The binder covered a stretch of exposed β-strand, the loops at its ends and parts of neighboring helices on an IS200/IS605 family transposase from Bacillota. The surface offered backbone for hydrogen bonding, along with tyrosines and valines to pack against.

Target sequence: MNEYHSAHAVYSLSYHIVLVTKYRRKVLTGDVADQLKSECIRLIEDKKGHVQEIETDEDHVHILADLSPCYSVVEIINSLKGVTSRILRRDHLPEISRLLHGDSLWSDSYYISTTGGVTIEKLKAYVQSQPTEEHKRKYVKSGKYGKYHKKRRNSSPA

Starting binder, a 74-residue minibinder: MSEEPQVTIELKVNPGQNPPADVEAFSDGGASEELLEEALDAIEAVINQLPDPEAREAAHARLKAAIERLRAAL

Predicted complex (target, then binder):
Amino acid sequence: MNEYHSAHAVYSLSYHIVLVTKYRRKVLTGDVADQLKSECIRLIEDKKGHVQEIETDEDHVHILADLSPCYSVVEIINSLKGVTSRILRRDHLPEISRLLHGDSLWSDSYYISTTGGVTIEKLKAYVQSQPTEEHKRKYVKSGKYGKYHKKRRNSSPA
Amino acid sequence: MSEEPQVTIELKVNPGQNPPADVEAFSDGGASEELLEEALDAIEAVINQLPDPEAREAAHARLKAAIERLRAAL
């Protein structure tokens, strides 16, 4: 039986996961952040993972977790985003709905790394690279956003 | 406590952007071959499960390039 995993064993890997709110909207405060952290812990533990650290700032969550190789990391992340979006919208309406302006809670992007640590510098750089409302307006004015709009329109996003 | 990362493999997924995914690998040179292979296998499994085929292709190409850079440094 292998319930007993030695420290630093190859049975579970540690992952750094960063999820950023769409346009870095400052939604993750107060009770919203508290519930987000509780739900992320529950969801990861339901899939036999273990959350070592979880911290929020107003526009992102950073999770350090050991994840079971028996479960898809992509499925875990999709569950984190989907379930937390539904629960937080339901339990904190209309506050969250107003802040999101009809957009999704989470950016479509995410960051994951494994083995070794991620420095605070790398985390900050990743978060700062994510689009904001200011970046959205800038791209529309420059015309380059028009090419991406044409592509997205042709792709017929739901 | 532990400030001794030996290998870090990052996957960034940005659907609809260019590139739609990126992979970087960083090593301090002290990683065992077994730890490196395990970390690479884990990230490759994640890449294989990405739903967006453009992101999946970009991530595979970036992983291959990252592996070549790591092995060339040894």

The binder's first strand paired with the target from Tyr110 to Thr114, and its first helix reached across to the target's Ser72, Val73 and Val74. All structures were computed, and calculation rather than experiment decided whether a change helped, hurt or preserved binding. Each variant altered the binder and was compared with the working design, the best so far.

## Variant 1: K12E

Lys12, on the binder's first strand, lay against the target's Tyr111 and Tyr126. Glutamate here brought a large predicted loss, with no reliable placement of the binder. Its shorter, negatively charged side chain probably suited the aromatic rings poorly.

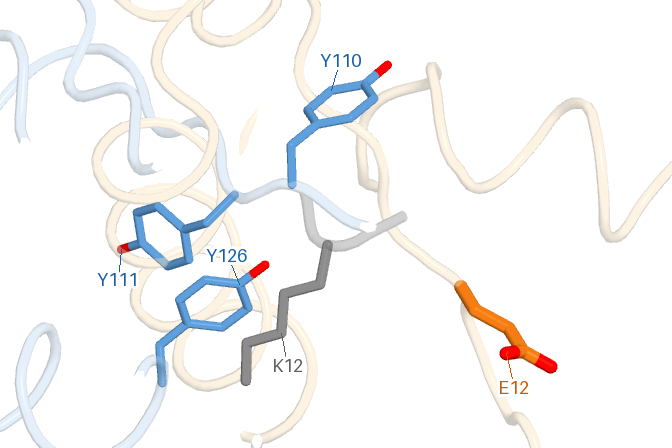
K12E near the target's Tyr110, Tyr111 and Tyr126, with the old side chain gray, the new one orange and target residues blue. Here and below, any dashes link polar atoms that lie close in one sampled model; the text follows the consensus of the predictions, so the two can differ.

## Variant 2: N18D

Asn18 sat in a binder loop without a lasting target partner. The aspartate variant outperformed in silico and became the working design. Asp18 found no partner either, so contacts did not explain the gain.

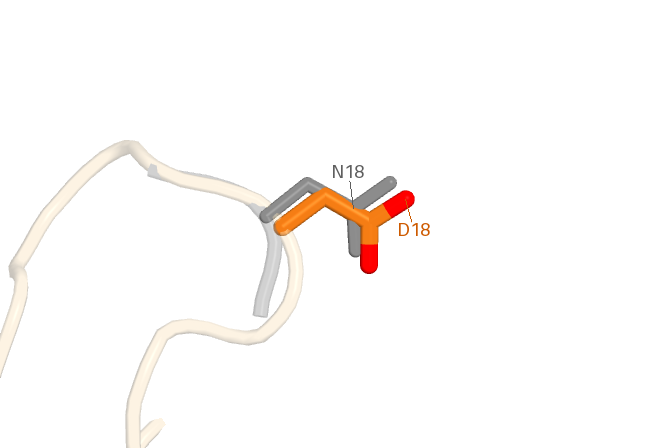
N18D, with no target residue close enough to draw.

## Variant 3: Q17L and A45I

Gln17, in the same loop, grazed the target's Ser109, while Ala45, in the first helix, had no regular contact. The calculation favored the pair, and both were carried forward.

The binder shifted, with Leu17 brushing the target's His149 and Ile45 its Leu13 and Tyr15. That tyrosine also gained packing from the binder's Val46 and a hydrogen bond from its Ala42 backbone. Hydrogen bonds from the binder's Asn14 to Ser109 and Gln49 to Ser72 disappeared. Better seating of the helix may have outweighed them, though neither change could be credited alone.

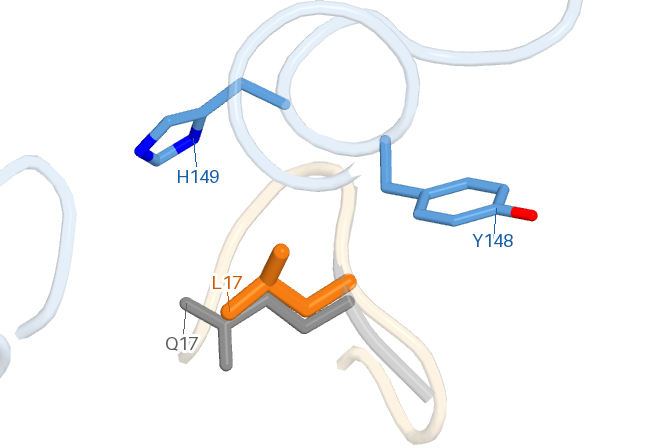
Q17L near the target's Tyr148 and His149.

## Variant 4: D22G

Asp22, on the second strand, made no sustained target contact. With glycine, the binder badly underperformed in silico and its position became uncertain. Glycine's flexibility may have destabilized the binder's own sheet.

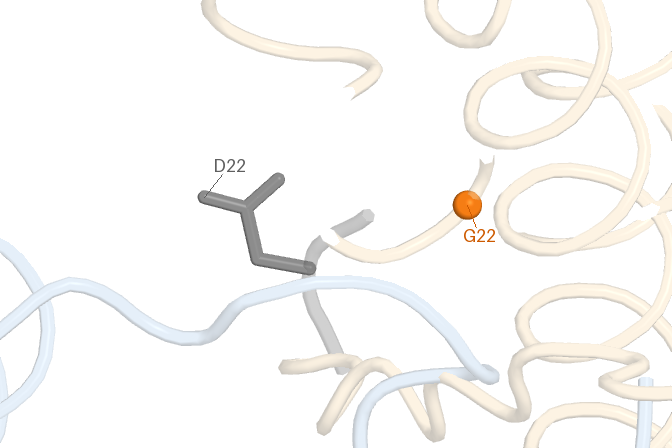
D22G, with no target residue within drawing range.

## Variant 5: S2N and E38S

Ser2, near the binder's start, had no consistent partner, and Glu38, in the first helix, skimmed the target's Met1. Together the changes were strongly disfavored by the calculation. Asn2 stayed free, Ser38 grazed the target's Thr115, and the binder's Gln6 gained a hydrogen bond to the Gly117 backbone. These contacts left the loss unexplained, although serine may have weakened the helix.

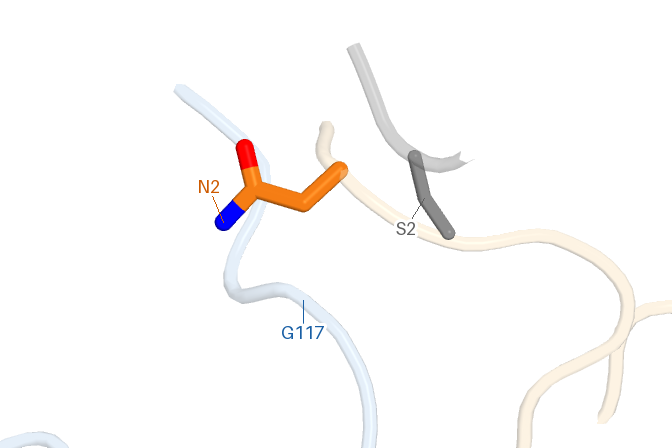
S2N near the target's Gly117.

## Variant 6: Q49N and D52Q

Gln49, in the first helix, rested on the target's Ser72 and Val74 and hydrogen-bonded to the Val73 backbone. Asp52 was an unengaged loop residue. A large predicted loss followed. Asn49 retained only the Ser72 contact, and Gln52 added none. The shorter amide probably fell short of the backbone, but its effect was not isolated.

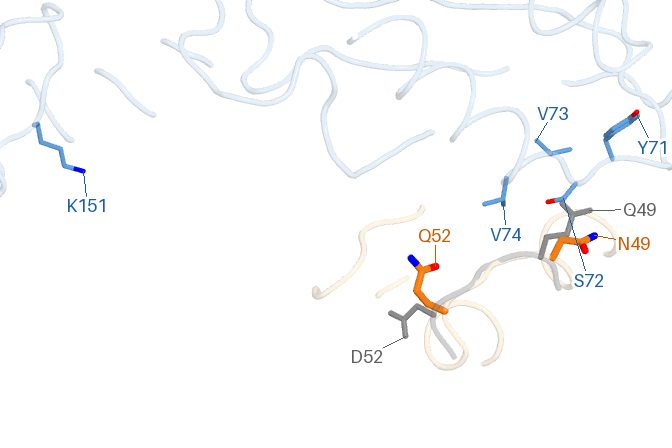
Q49N and D52Q near the target's Tyr71 to Val74 and Lys151.

## Variant 7: K12R and I45Q

Lys12 packed on the target's Tyr111 and Tyr126, and Ile45 lightly touched its Leu13 and Tyr15. This variant underperformed in silico. Arg12 kept both tyrosines, whereas Gln45 merely brushed the target's Pro69, and the binder's Ala42 lost its bond to Tyr15. That suggested trouble at the helix without clearing arginine.

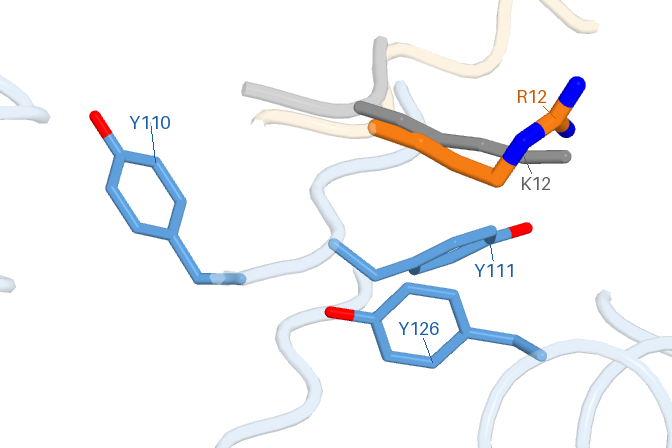
K12R near the target's Tyr110, Tyr111 and Tyr126.

## Variant 8: K12E

Glutamate was tried in the updated working design, where Lys12 still met the target's Tyr111 and Tyr126. Again the calculation heavily disfavored it and gave no dependable complex. The intervening gains apparently could not offset the mismatch.

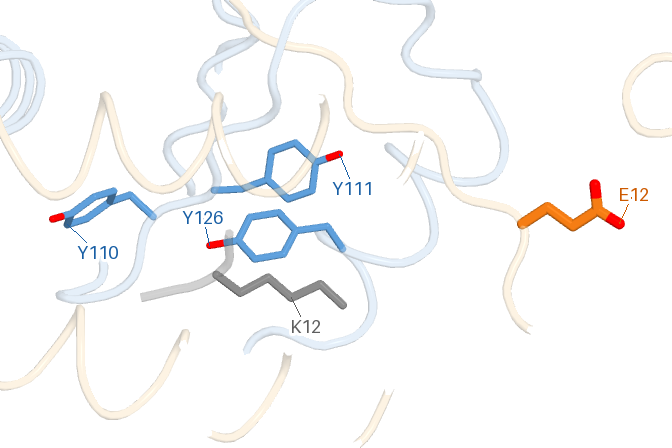
K12E beside the target's Tyr110, Tyr111 and Tyr126.

## Variant 9: K12G

Glycine removed the side chain that lay on those two target tyrosines. The predicted loss was severe, and the binder had no clear placement. Lost packing and a floppier pairing strand were both plausible causes.

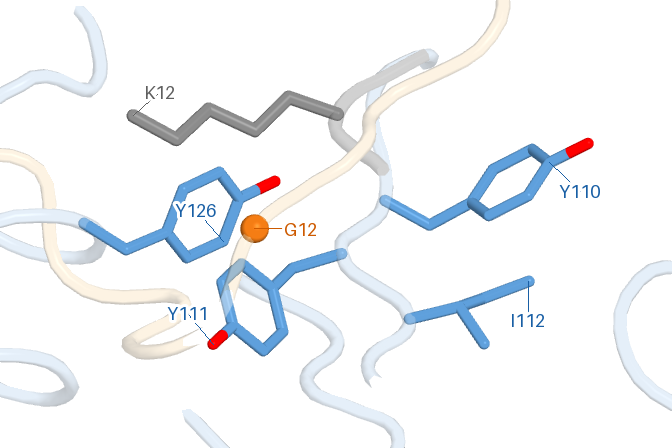
K12G near the target's Tyr110 to Ile112 and Tyr126.

## Variant 10: K12T and L17M

Alongside Lys12 and its tyrosine contacts, this variant altered Leu17, which grazed the target's His149. Predicted binding was essentially unchanged, and the working design stood.

Thr12 kept only Tyr126, Met17 packed on the target's Lys150, and the binder's Val13 backbone and Asn14 gained hydrogen bonds to Ser109. Threonine suits strands, and the new contacts may have compensated for losing Tyr111. In this combination, position 12 needed no positive charge.

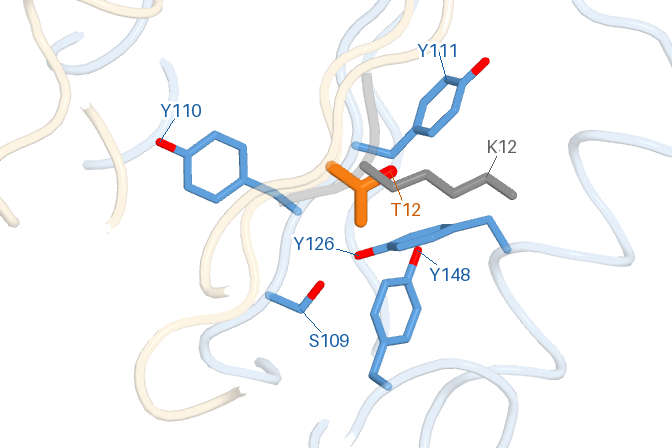
K12T near the target's Ser109 to Tyr111, Tyr126 and Tyr148.

## Variant 11: G29S

Gly29 lay in a binder loop with no persistent target contact. Serine produced a predicted gain and entered the working design. It had no partner itself, but the binder's Asn14 recovered its hydrogen bond to the target's Ser109. A less flexible loop may have helped indirectly.

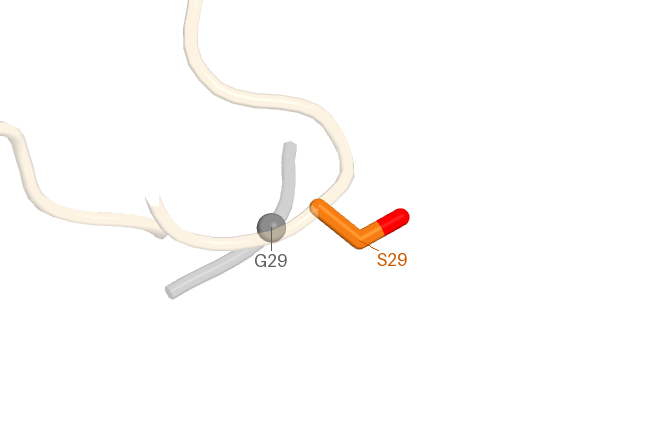
G29S, with no target residue near enough to show.

## Variant 12: V46L

Val46, in the first helix, nestled against the target's Tyr15 and Val73. Leucine underperformed by a wide margin in silico. It kept both partners and reached the target's Ile112, but the binder's Asn14 lost its bond to Ser109, and Gln49 lost one to the Val74 backbone. The extra bulk probably nudged the binder out of place.

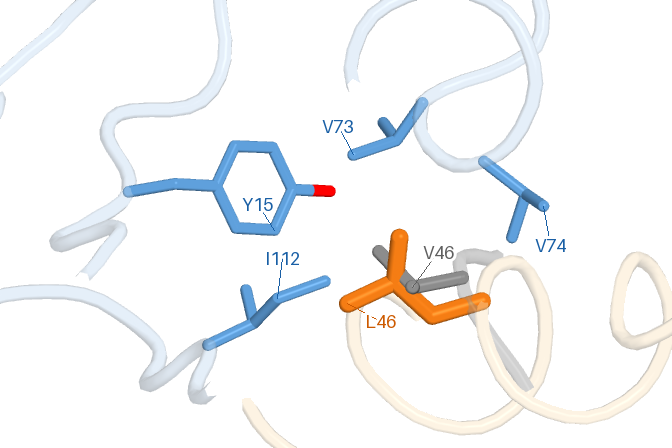
V46L among the target's Tyr15, Val73, Val74 and Ile112.

## Variant 13: L11P

Leu11, on the first strand, hydrogen-bonded backbone to backbone with the target's Ile112. Proline was sharply disfavored by the calculation, leaving no trustworthy arrangement. It lacks the backbone NH and bends strands, so it likely broke the pairing.

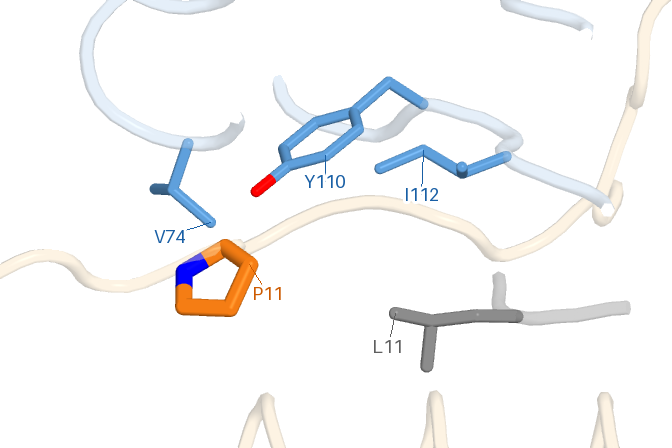
L11P near the target's Val74, Tyr110 and Ile112.

## Variant 14: V13R and F26Y

Val13, on the first strand, paired with the backbone of the target's Tyr110 and packed on that residue. Phe26, on the second, leaned on the target's Lys122. The result was a steep predicted loss and an unresolved binding position. Replacing compact valine with long, charged arginine seemed the harsher change, but the two were not separated.

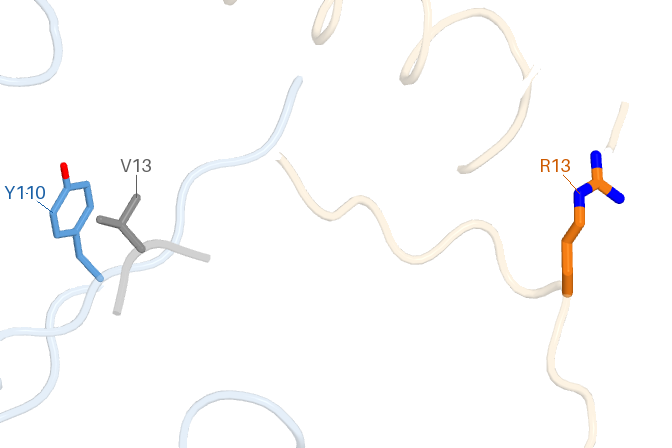
V13R near the target's Tyr110.

## Variant 15: Q49R

Gln49 now packed along the target's Ser72 to Val74 and hydrogen-bonded to both valine backbones. The calculation disfavored arginine. Arg49 still touched Ser72 but bonded instead to the target's backbone at Pro69, Cys70 and Tyr71, while the binder's Asn14 lost Ser109. The new bonds apparently did not replace glutamine's fit against the valines.

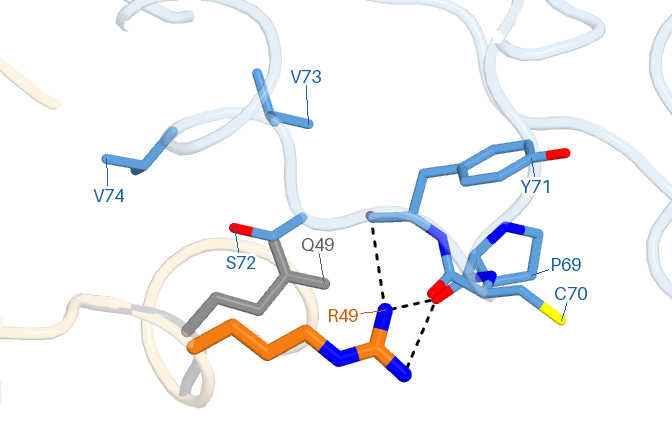
Q49R beside the target's Pro69 to Val74.

## Variant 16: E54D

Glu54, in the second helix, had no stable target partner. Aspartate performed about equally in silico and was not kept. It grazed the target's Lys151, and the binder's Leu17 settled on Tyr148, but these peripheral contacts seemed to add little.

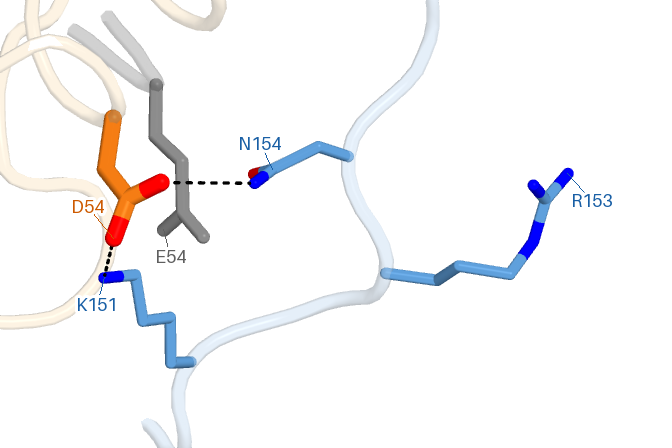
E54D near the target's Lys151, Arg153 and Asn154.

## Variant 17: A39S and Q49T

In the first helix, Ala39 packed on the target's Thr114, and Gln49 held its Ser72 to Val74. This pair fell far behind in silico, with no convincing docked structure. Serine added polarity at a packing contact, and threonine probably lacked glutamine's reach. Either could have been responsible.

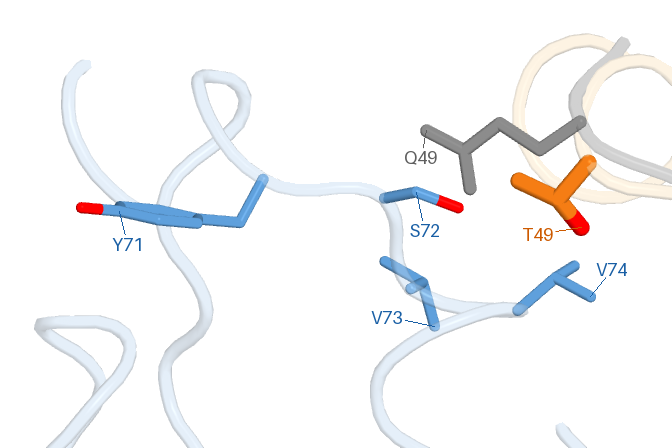
Q49T near the target's Tyr71 to Val74.

## Variant 18: V46Y

Tyrosine replaced Val46 against the target's Tyr15 and Val73. The predicted loss was large, and the binder could not be placed with confidence. As with leucine, the space probably could not accept a bigger side chain.

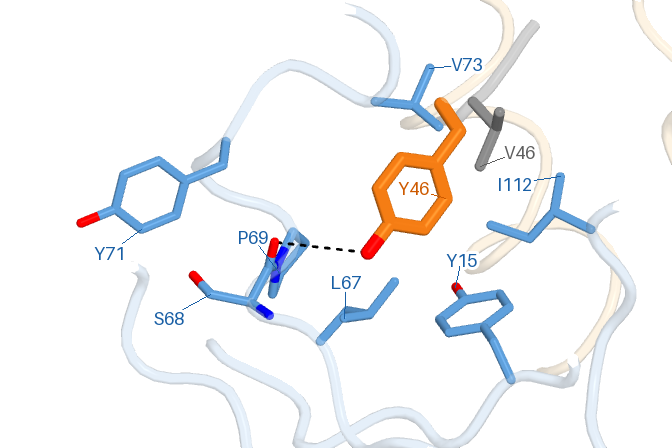
V46Y near the target's Tyr15, Pro69, Tyr71, Val73 and Ile112.

## Variant 19: A39V

Valine replaced Ala39, whose methyl group met the target's Thr114. The calculation strongly disfavored it, and no reliable complex emerged. A branched side chain likely crowded this contact, and valine also suits helices less well.

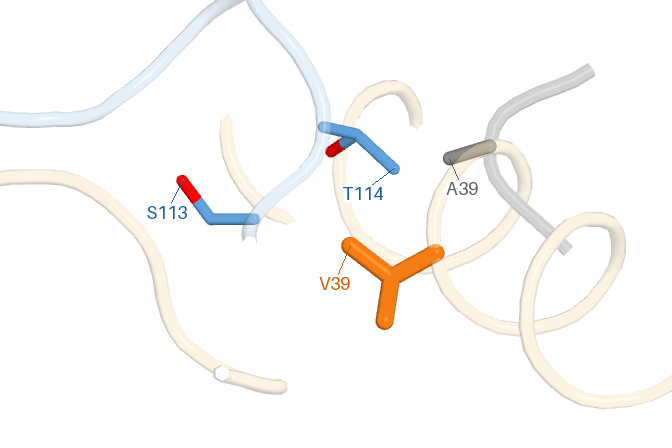
A39V near the target's Ser113 and Thr114.

## What the target asked for

The best design was variant 11, carrying Q17L, N18D, G29S and A45I. It far outperformed the start in silico, with a confidently modelled interface.

Final binder: MSEEPQVTIELKVNPGLDPPADVEAFSDSGASEELLEEALDAIEIVINQLPDPEAREAAHARLKAAIERLRAAL

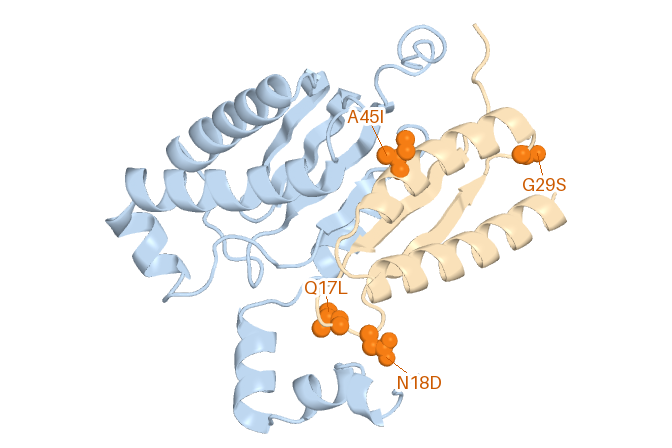
The final complex, with the target pale blue, the binder pale orange and side chains that differ from the start as orange spheres.

The predictions favored an intact binder strand, with Ile9, Leu11 and Val13 pairing with the target's Thr114, Ile112 and Tyr110. On that strand, Glu10 hydrogen-bonded to the target's Tyr111, and Lys12 packed on Tyr111 and Tyr126. Threonine was tolerated at 12 alongside L17M. Nearby, the binder's Phe26 lay on the target's Lys122.

Along the helix, the predictions favored precise sizes: small alanine at 39 against the target's Thr114, compact valine at 46 against Tyr15 and Val73, and glutamine at 49 to reach the Val73 and Val74 backbones. Hydrophobic residues at 17 and 45 helped as a pair, and Asp18 and Ser29 helped without steady target contact.

The changes to avoid, by these calculations, were proline at 11, glutamate at 12, glycine at strand positions 12 and 22, extra bulk at 39 or 46, and longer or shorter substitutes for Gln49.